The target is a LuxR C-terminal-related transcriptional regulator from Tritonibacter mobilis, possibly a single domain of it.

Target sequence: MGLSDMNLQVLRLKAQGLRMKEILYEIKRDNPKTVDNHMQRIRKALGTRNDMETIQRAAKLGLLQEDSLHAHQIGPQLYDALRLR

Starting antibody Fv, with heavy (HC) and light (LC) chains each numbered sequentially: VH: DVQLQESGPSLVKPSQTLSLTCSVTGDSVTSDDWSWIRKFPGNRLEYMGYVDSDGYTYYNPSLKSRISITRDTSKNQYYLDLNSVTTEDTATYYCANGELQYWGQGTLVTVSA VL: DIVLTQSPATLSVTPGNSVSLSCRASQSVDTYLHWYQQKSHESPRLLIKADNRRASGIPSRFSGSGSGTDFTLSINSVETEDFGMYFCQQAVGNLVTFGGGTKLEIK

Co-folded model of the target and the binder:
Amino acid sequence: MGLSDMNLQVLRLKAQGLRMKEILYEIKRDNPKTVDNHMQRIRKALGTRNDMETIQRAAKLGLLQEDSLHAHQIGPQLYDALRLR
Amino acid sequence: DVQLQESGPSLVKPSQTLSLTCSVTGDSVTSDDWSWIRKFPGNRLEYMGYVDSDGYTYYNPSLKSRISITRDTSKNQYYLDLNSVTTEDTATYYCANGELQYWGQGTLVTVSA
Amino acid sequence: DIVLTQSPATLSVTPGNSVSLSCRASQSVDTYLHWYQQKSHESPRLLIKADNRRASGIPSRFSGSGSGTDFTLSINSVETEDFGMYFCQQAVGNLVTFGGGTKLEIK
Repeated sequence: MGLSDMNLQVLRLKAQGLRMKEILYEIKRDNPKTVDNHMQRIRKALGTRNDMETIQRAAKLGLLQEDSLHAHQIGPQLYDALRLR
Repeated sequence: DVQLQESGPSLVKPSQTLSLTCSVTGDSVTSDDWSWIRKFPGNRLEYMGYVDSDGYTYYNPSLKSRISITRDTSKNQYYLDLNSVTTEDTATYYCANGELQYWGQGTLVTVSA
Repeated sequence: DIVLTQSPATLSVTPGNSVSLSCRASQSVDTYLHWYQQKSHESPRLLIKADNRRASGIPSRFSGSGSGTDFTLSINSVETEDFGMYFCQQAVGNLVTFGGGTKLEIK
């Protein structure tokens, strides 16, 4: 699975619940297309259809940082899904 | 500081391929996205496309069958190829980074028989 | 395509006076609208970034405002060096588009 460093940075920020403005600030970019393109490539690589499904699968594959799996960082629904494995 | 410089022919004949080079200094060509933009007579700007930091490309649909953007990481350069040009492709061509913050000085390309 | 419509096409101003330039988007670009200045024989110069933030090194007499579809570039107390073309630009999606430009000229 060939995810780039930028792919992973964007994915991890999404998993933390950051909004578009906050993600752009952290990666030092100014245009939403950058974030959207990286997420689209991650969705293709993981075989998912939306961001929530992508974050859930990435968590199962161990692609997220450990602290991004806490409920307040990844949302209760995703957190519960990870615990059902 | 990031600097960009276009180079290539100033005159191209119709039906030929327009080929331009952008030389990048002050940053690695793999550290950013890199764009081509052109300005037609009459001050109309057109975004042509980009190659991103992962090597993926996006092309303006109006140009998609004719355009190719590539890069050479060892030379720290990226390139524009525009096939089958006509006089309507006469414009000043700019290279720029993905955020369009750093621009080259521009190079006028005239397409004429 | 997101179409950006700038008005007026030409704006004549006496140095020292203030002006406002309009950019309207055909659909919402949220706050992701940029402004550029281009003087004769020069490359475009980024003035205002997304969320109405001035780019580094841009004088405080330049300011951006607006969100969604209606955006304004304001130049307070125009100086002689400010004359030239002004373009708005969006890159919400992959197809980046520019406005048709406003020419700022001396009255």

Every structure here is computed rather than measured, as is every judgment that a mutation strengthens, weakens or preserves binding.

Problem: Does HC D32V/Y50S/D52P with LC Y32M compromise recognition of the target?

Solution: Yes, predicted recognition is severely compromised. In the starting design, HC Y50 hydrogen-bonds to target N37, HC D52 forms a salt bridge with target R41, and LC Y32 rests against target L24 and P32. Replacing them together plausibly removes too much support, and no reliable pose emerges. The starting design remains the template, the best design so far.

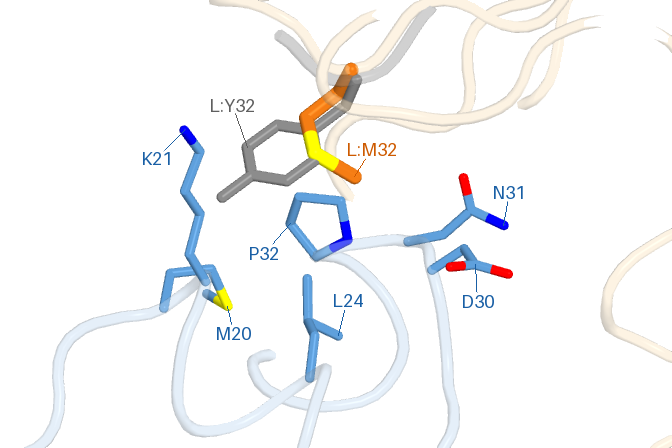
LC Y32M overlaid on the template's pose near target K21, L24 and P32, with the old side chain gray, the new one orange and target residues blue. In every panel, a dashed line is a polar contact in that particular model; only those that persist from model to model count as bonds in the text.

Problem: True or false: compared with the template, HC D32F/D33N/Y56N with LC V96I changes binding very little.

Solution: False; predicted binding deteriorates sharply, and the candidate cannot be placed with confidence. Asparagine lacks the charge that pairs HC D33 with target R29, and the ring that HC Y56 lays against target R41. Either loss could contribute.

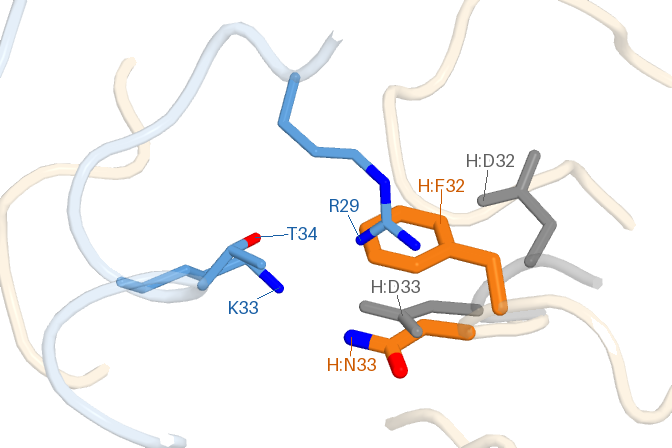
HC D32F/D33N overlaid on the template's pose near target R29, K33 and T34.

Problem: Is HC Y50E with LC V92T an upgrade?

Solution: Yes, a predicted upgrade, and the new template. HC position 50 trades its hydrogen bond to target N37 for a salt bridge with target K33. LC T92 settles against target P32, while the backbone bond to target K33 passes from LC V92 to LC A91. Better engagement of this lysine may outweigh the losses, which include LC N94's bond to target N37.

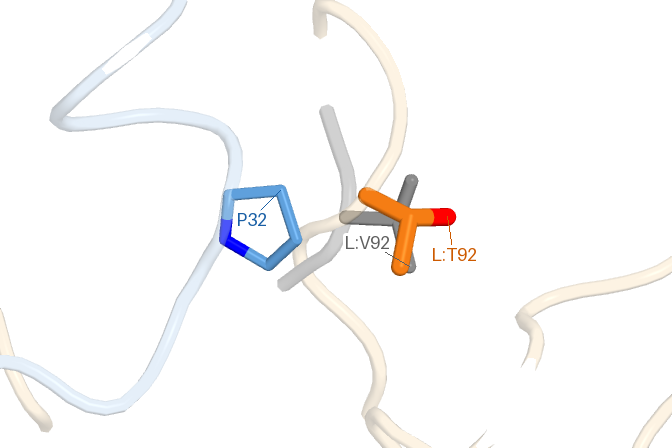
LC V92T beside target P32.

Problem: If we swap in LC A50H/A91D, does the binder hold onto the target any differently?

Solution: Yes, it is predicted to lose much of its hold. LC H50 gains a bond to the backbone of target D30, but LC D91 gives up alanine's packing on target K33, and HC E99 and LC H34 lose their bonds to target N31. A carboxylate may fit poorly in this close-packed spot.

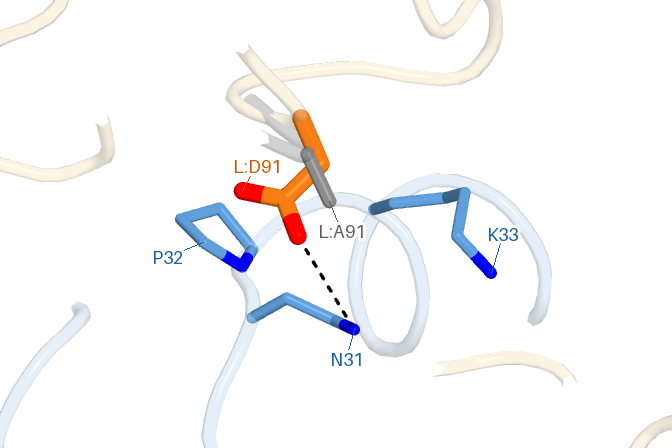
LC A91D beside target N31, P32 and K33.

Problem: Does HC E99Q with LC G93S compromise recognition?

Solution: No, predicted recognition improves, and this candidate becomes the template. HC E99, in CDR-H3, sits close to the like-charged target D30; neutral glutamine hydrogen-bonds to that aspartate, plausibly relieving repulsion. LC S93, like the glycine, only grazes target K33. Elsewhere, HC Y58 bonds to target R41 and LC N94 regains target N37. Neither mutation is tested alone.

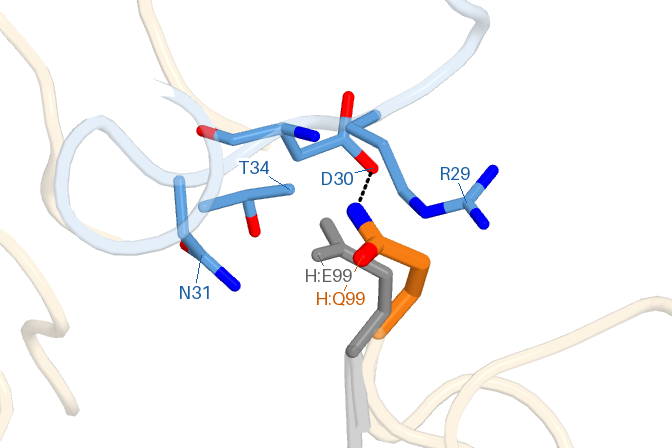
HC E99Q beside target R29, D30 and N31.

Problem: True or false: HC Y56D with LC A91M changes binding very little.

Solution: False; modelled binding deteriorates greatly. HC D56 forms a salt bridge with target R41, but HC D52 and HC Y58 lose their bonds to that arginine, suggesting that the new acid displaces existing partners. LC M91 keeps alanine's contacts with target N31 and K33, though its bulk may be unwelcome.

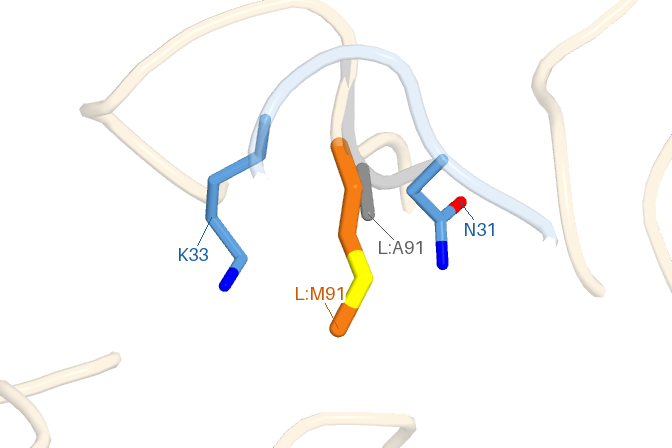
LC A91M beside target N31 and K33.

Problem: Is HC Q99D with LC T92I an upgrade?

Solution: No, more of a sidegrade in the predictions, so the template stays. HC D99 brings negative charge back beside target D30 but bonds to target N31, and LC I92 packs against target P32. HC D32 gains a salt bridge with target R29 as LC R53 loses its own with target D30. These changes may roughly cancel.

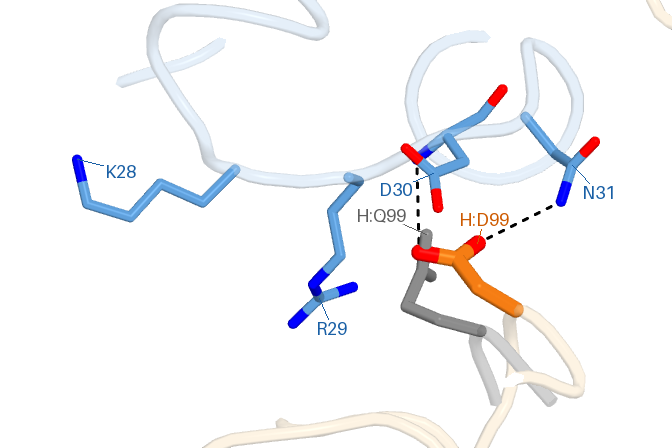
HC Q99D beside target R29, D30 and N31.

Problem: If we swap in HC D54H/Y56F/Y58F with LC V96A, does the binder hold on any differently?

Solution: Yes, its computed hold is far weaker, with no dependable pose. The mutations remove the acid through which HC D54 engages target S4 and R41, the HC Y58 hydroxyl that also bonds to that arginine, and much of the LC V96 side chain lying against target K33. Their separate costs are unknown.

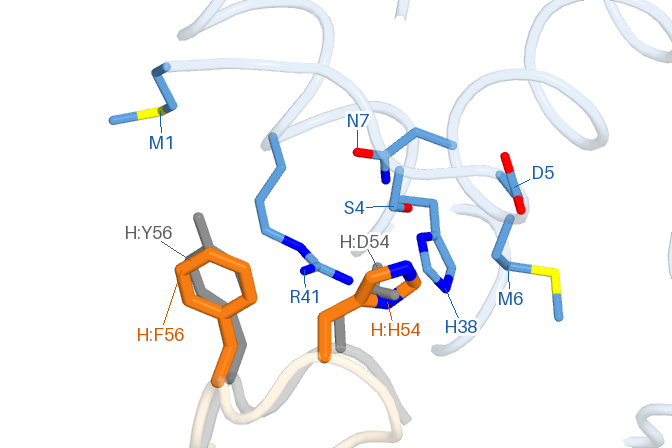
HC D54H/Y56F overlaid on the template's pose near target S4, H38 and R41.

Problem: Does LC D51N compromise recognition?

Solution: No, predicted recognition improves, giving a new template. This CDR-L2 residue loses its salt bridge with target K21 and has no lasting contact afterward, while LC K49 replaces LC R53 as the partner of target D30. The contacts do not clearly explain the gain, but the bridge to target K21 appears dispensable.

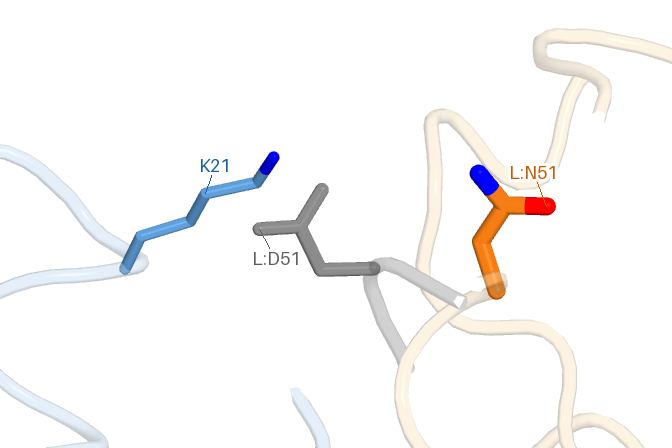
LC D51N near target K21.

Problem: True or false: HC D54Y with LC Y32G changes binding very little.

Solution: False; predicted binding falls steeply, and the pose becomes uncertain. Tyrosine cannot reproduce the salt bridge between HC D54 and target R41, and glycine leaves nothing where the LC Y32 ring covers target K21, L24 and P32. Both ends of the interface probably suffer.

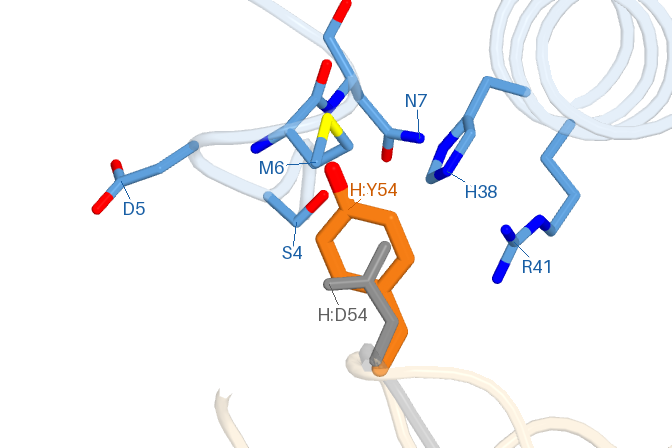
HC D54Y overlaid on the template's pose near target S4, M6 and R41.

Problem: Is HC Y56D with LC T92G/S93D/N94D an upgrade?

Solution: No, a large predicted downgrade, without a trustworthy pose. The HC Y56 ring leaves target R41, and the LC N94 amide that bonds to target N37 becomes an acid. The added negative charges in CDR-L3 might also repel nearby target D36.

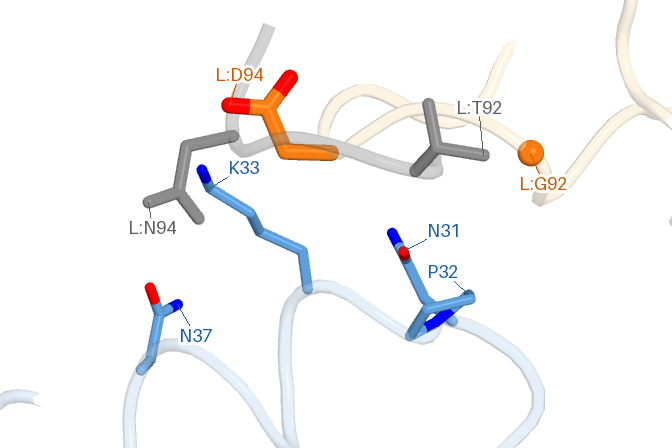
LC T92G/N94D near target P32, K33 and N37.

Problem: If we swap in HC D54E with LC T92R/S93N/N94V, does the binder hold on any differently?

Solution: Yes, it is expected to hold on far less well. The longer HC E54 keeps the bond to target S4 and reaches the backbone of target M6, but loses the salt bridge with target R41. LC V94 cannot hydrogen-bond to target N37. A new bridge from LC R92 to target D36 apparently fails to compensate.

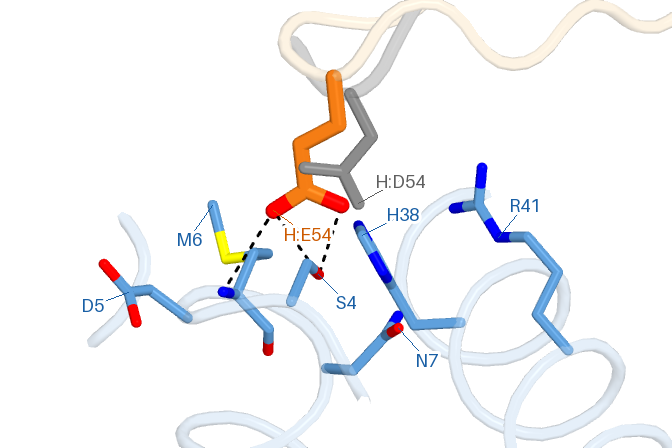
HC D54E beside target S4, M6 and R41.

Problem: Does HC D32N/E50Y with LC N51A/V96L compromise recognition?

Solution: No, modelled recognition improves, and the candidate becomes the template. The restored HC Y50 exchanges the bridge with target K33 for a hydrogen bond to target N37. LC L96 comes off target K33, and LC N94 packs there instead. HC N32 and LC A51 make little or no contact. New bonds from HC Q99 to the backbone of target K28 and from the LC S93 backbone to target N31 may offset lost ones, though no single mutation can be credited.

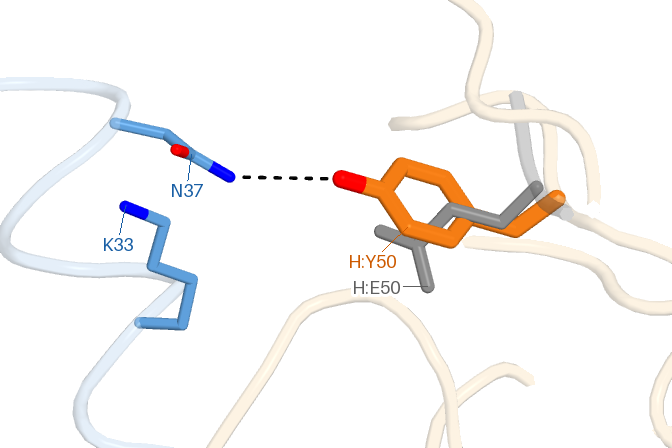
HC E50Y beside target K33 and N37.

Problem: True or false: HC S53D changes binding very little.

Solution: False; predicted binding deteriorates. Where serine only brushes the target, aspartate packs against target M6, pairs with target R29 and bonds to target H38. These gains do not explain the result. Burying another acid between HC D52 and HC D54 may cost more than it returns.

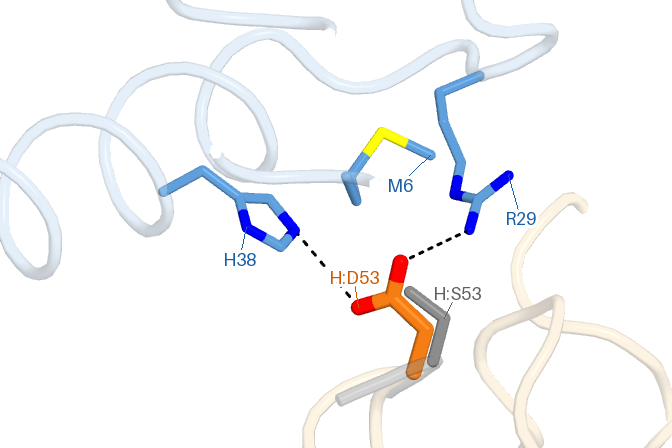
HC S53D beside target M6, R29 and H38.

Problem: Is LC K49Y/L96R an upgrade?

Solution: No, a predicted downgrade. LC R96 gains a salt bridge with target D30 and packs on target N31, but the framework residue LC K49 rests against target D30, whereas tyrosine only skims target Y25. Losing that lysine or accommodating a bulky arginine could be responsible.

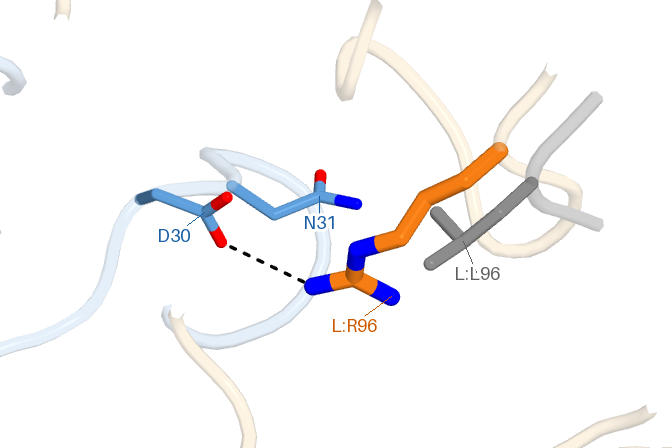
LC L96R beside target D30 and N31.

The best design overall is therefore the template carrying HC D32N/E99Q and LC D51A/V92T/G93S/V96L. It has a confidently modelled interface and is predicted to bind far better than the starting design.

Final sequence: VH: DVQLQESGPSLVKPSQTLSLTCSVTGDSVTSNDWSWIRKFPGNRLEYMGYVDSDGYTYYNPSLKSRISITRDTSKNQYYLDLNSVTTEDTATYYCANGQLQYWGQGTLVTVSA VL: DIVLTQSPATLSVTPGNSVSLSCRASQSVDTYLHWYQQKSHESPRLLIKAANRRASGIPSRFSGSGSGTDFTLSINSVETEDFGMYFCQQATSNLLTFGGGTKLEIK

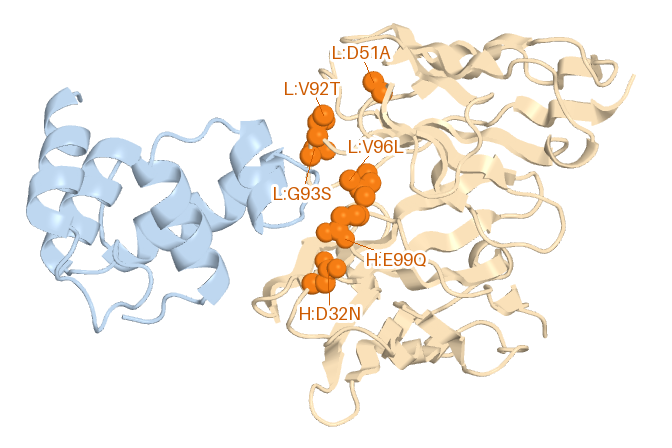
The final complex, with the target pale blue, the binder pale orange and side chains that differ from the start as orange spheres.

The predictions favor meeting the target's arginines with short acids: HC D33 for target R29, and HC D52 and HC D54 for target R41, with the HC Y56 ring alongside. They favor hydrogen-bonding side chains at HC Y50 and LC N94 for target N37, an aromatic LC Y32 over target L24 and P32, and a small LC A91 against target N31. Near target D30, neutral HC Q99 and positive LC K49 suit the final design, although an acid at HC position 99 is tolerated in one candidate.

They disfavor replacing HC D54, HC Y56, LC Y32 or LC A91, though that evidence comes entirely from combined mutations. They also discourage adding salt bridges for their own sake: on their own, adding one through HC S53D weakens predicted binding, and removing one through LC D51N strengthens it.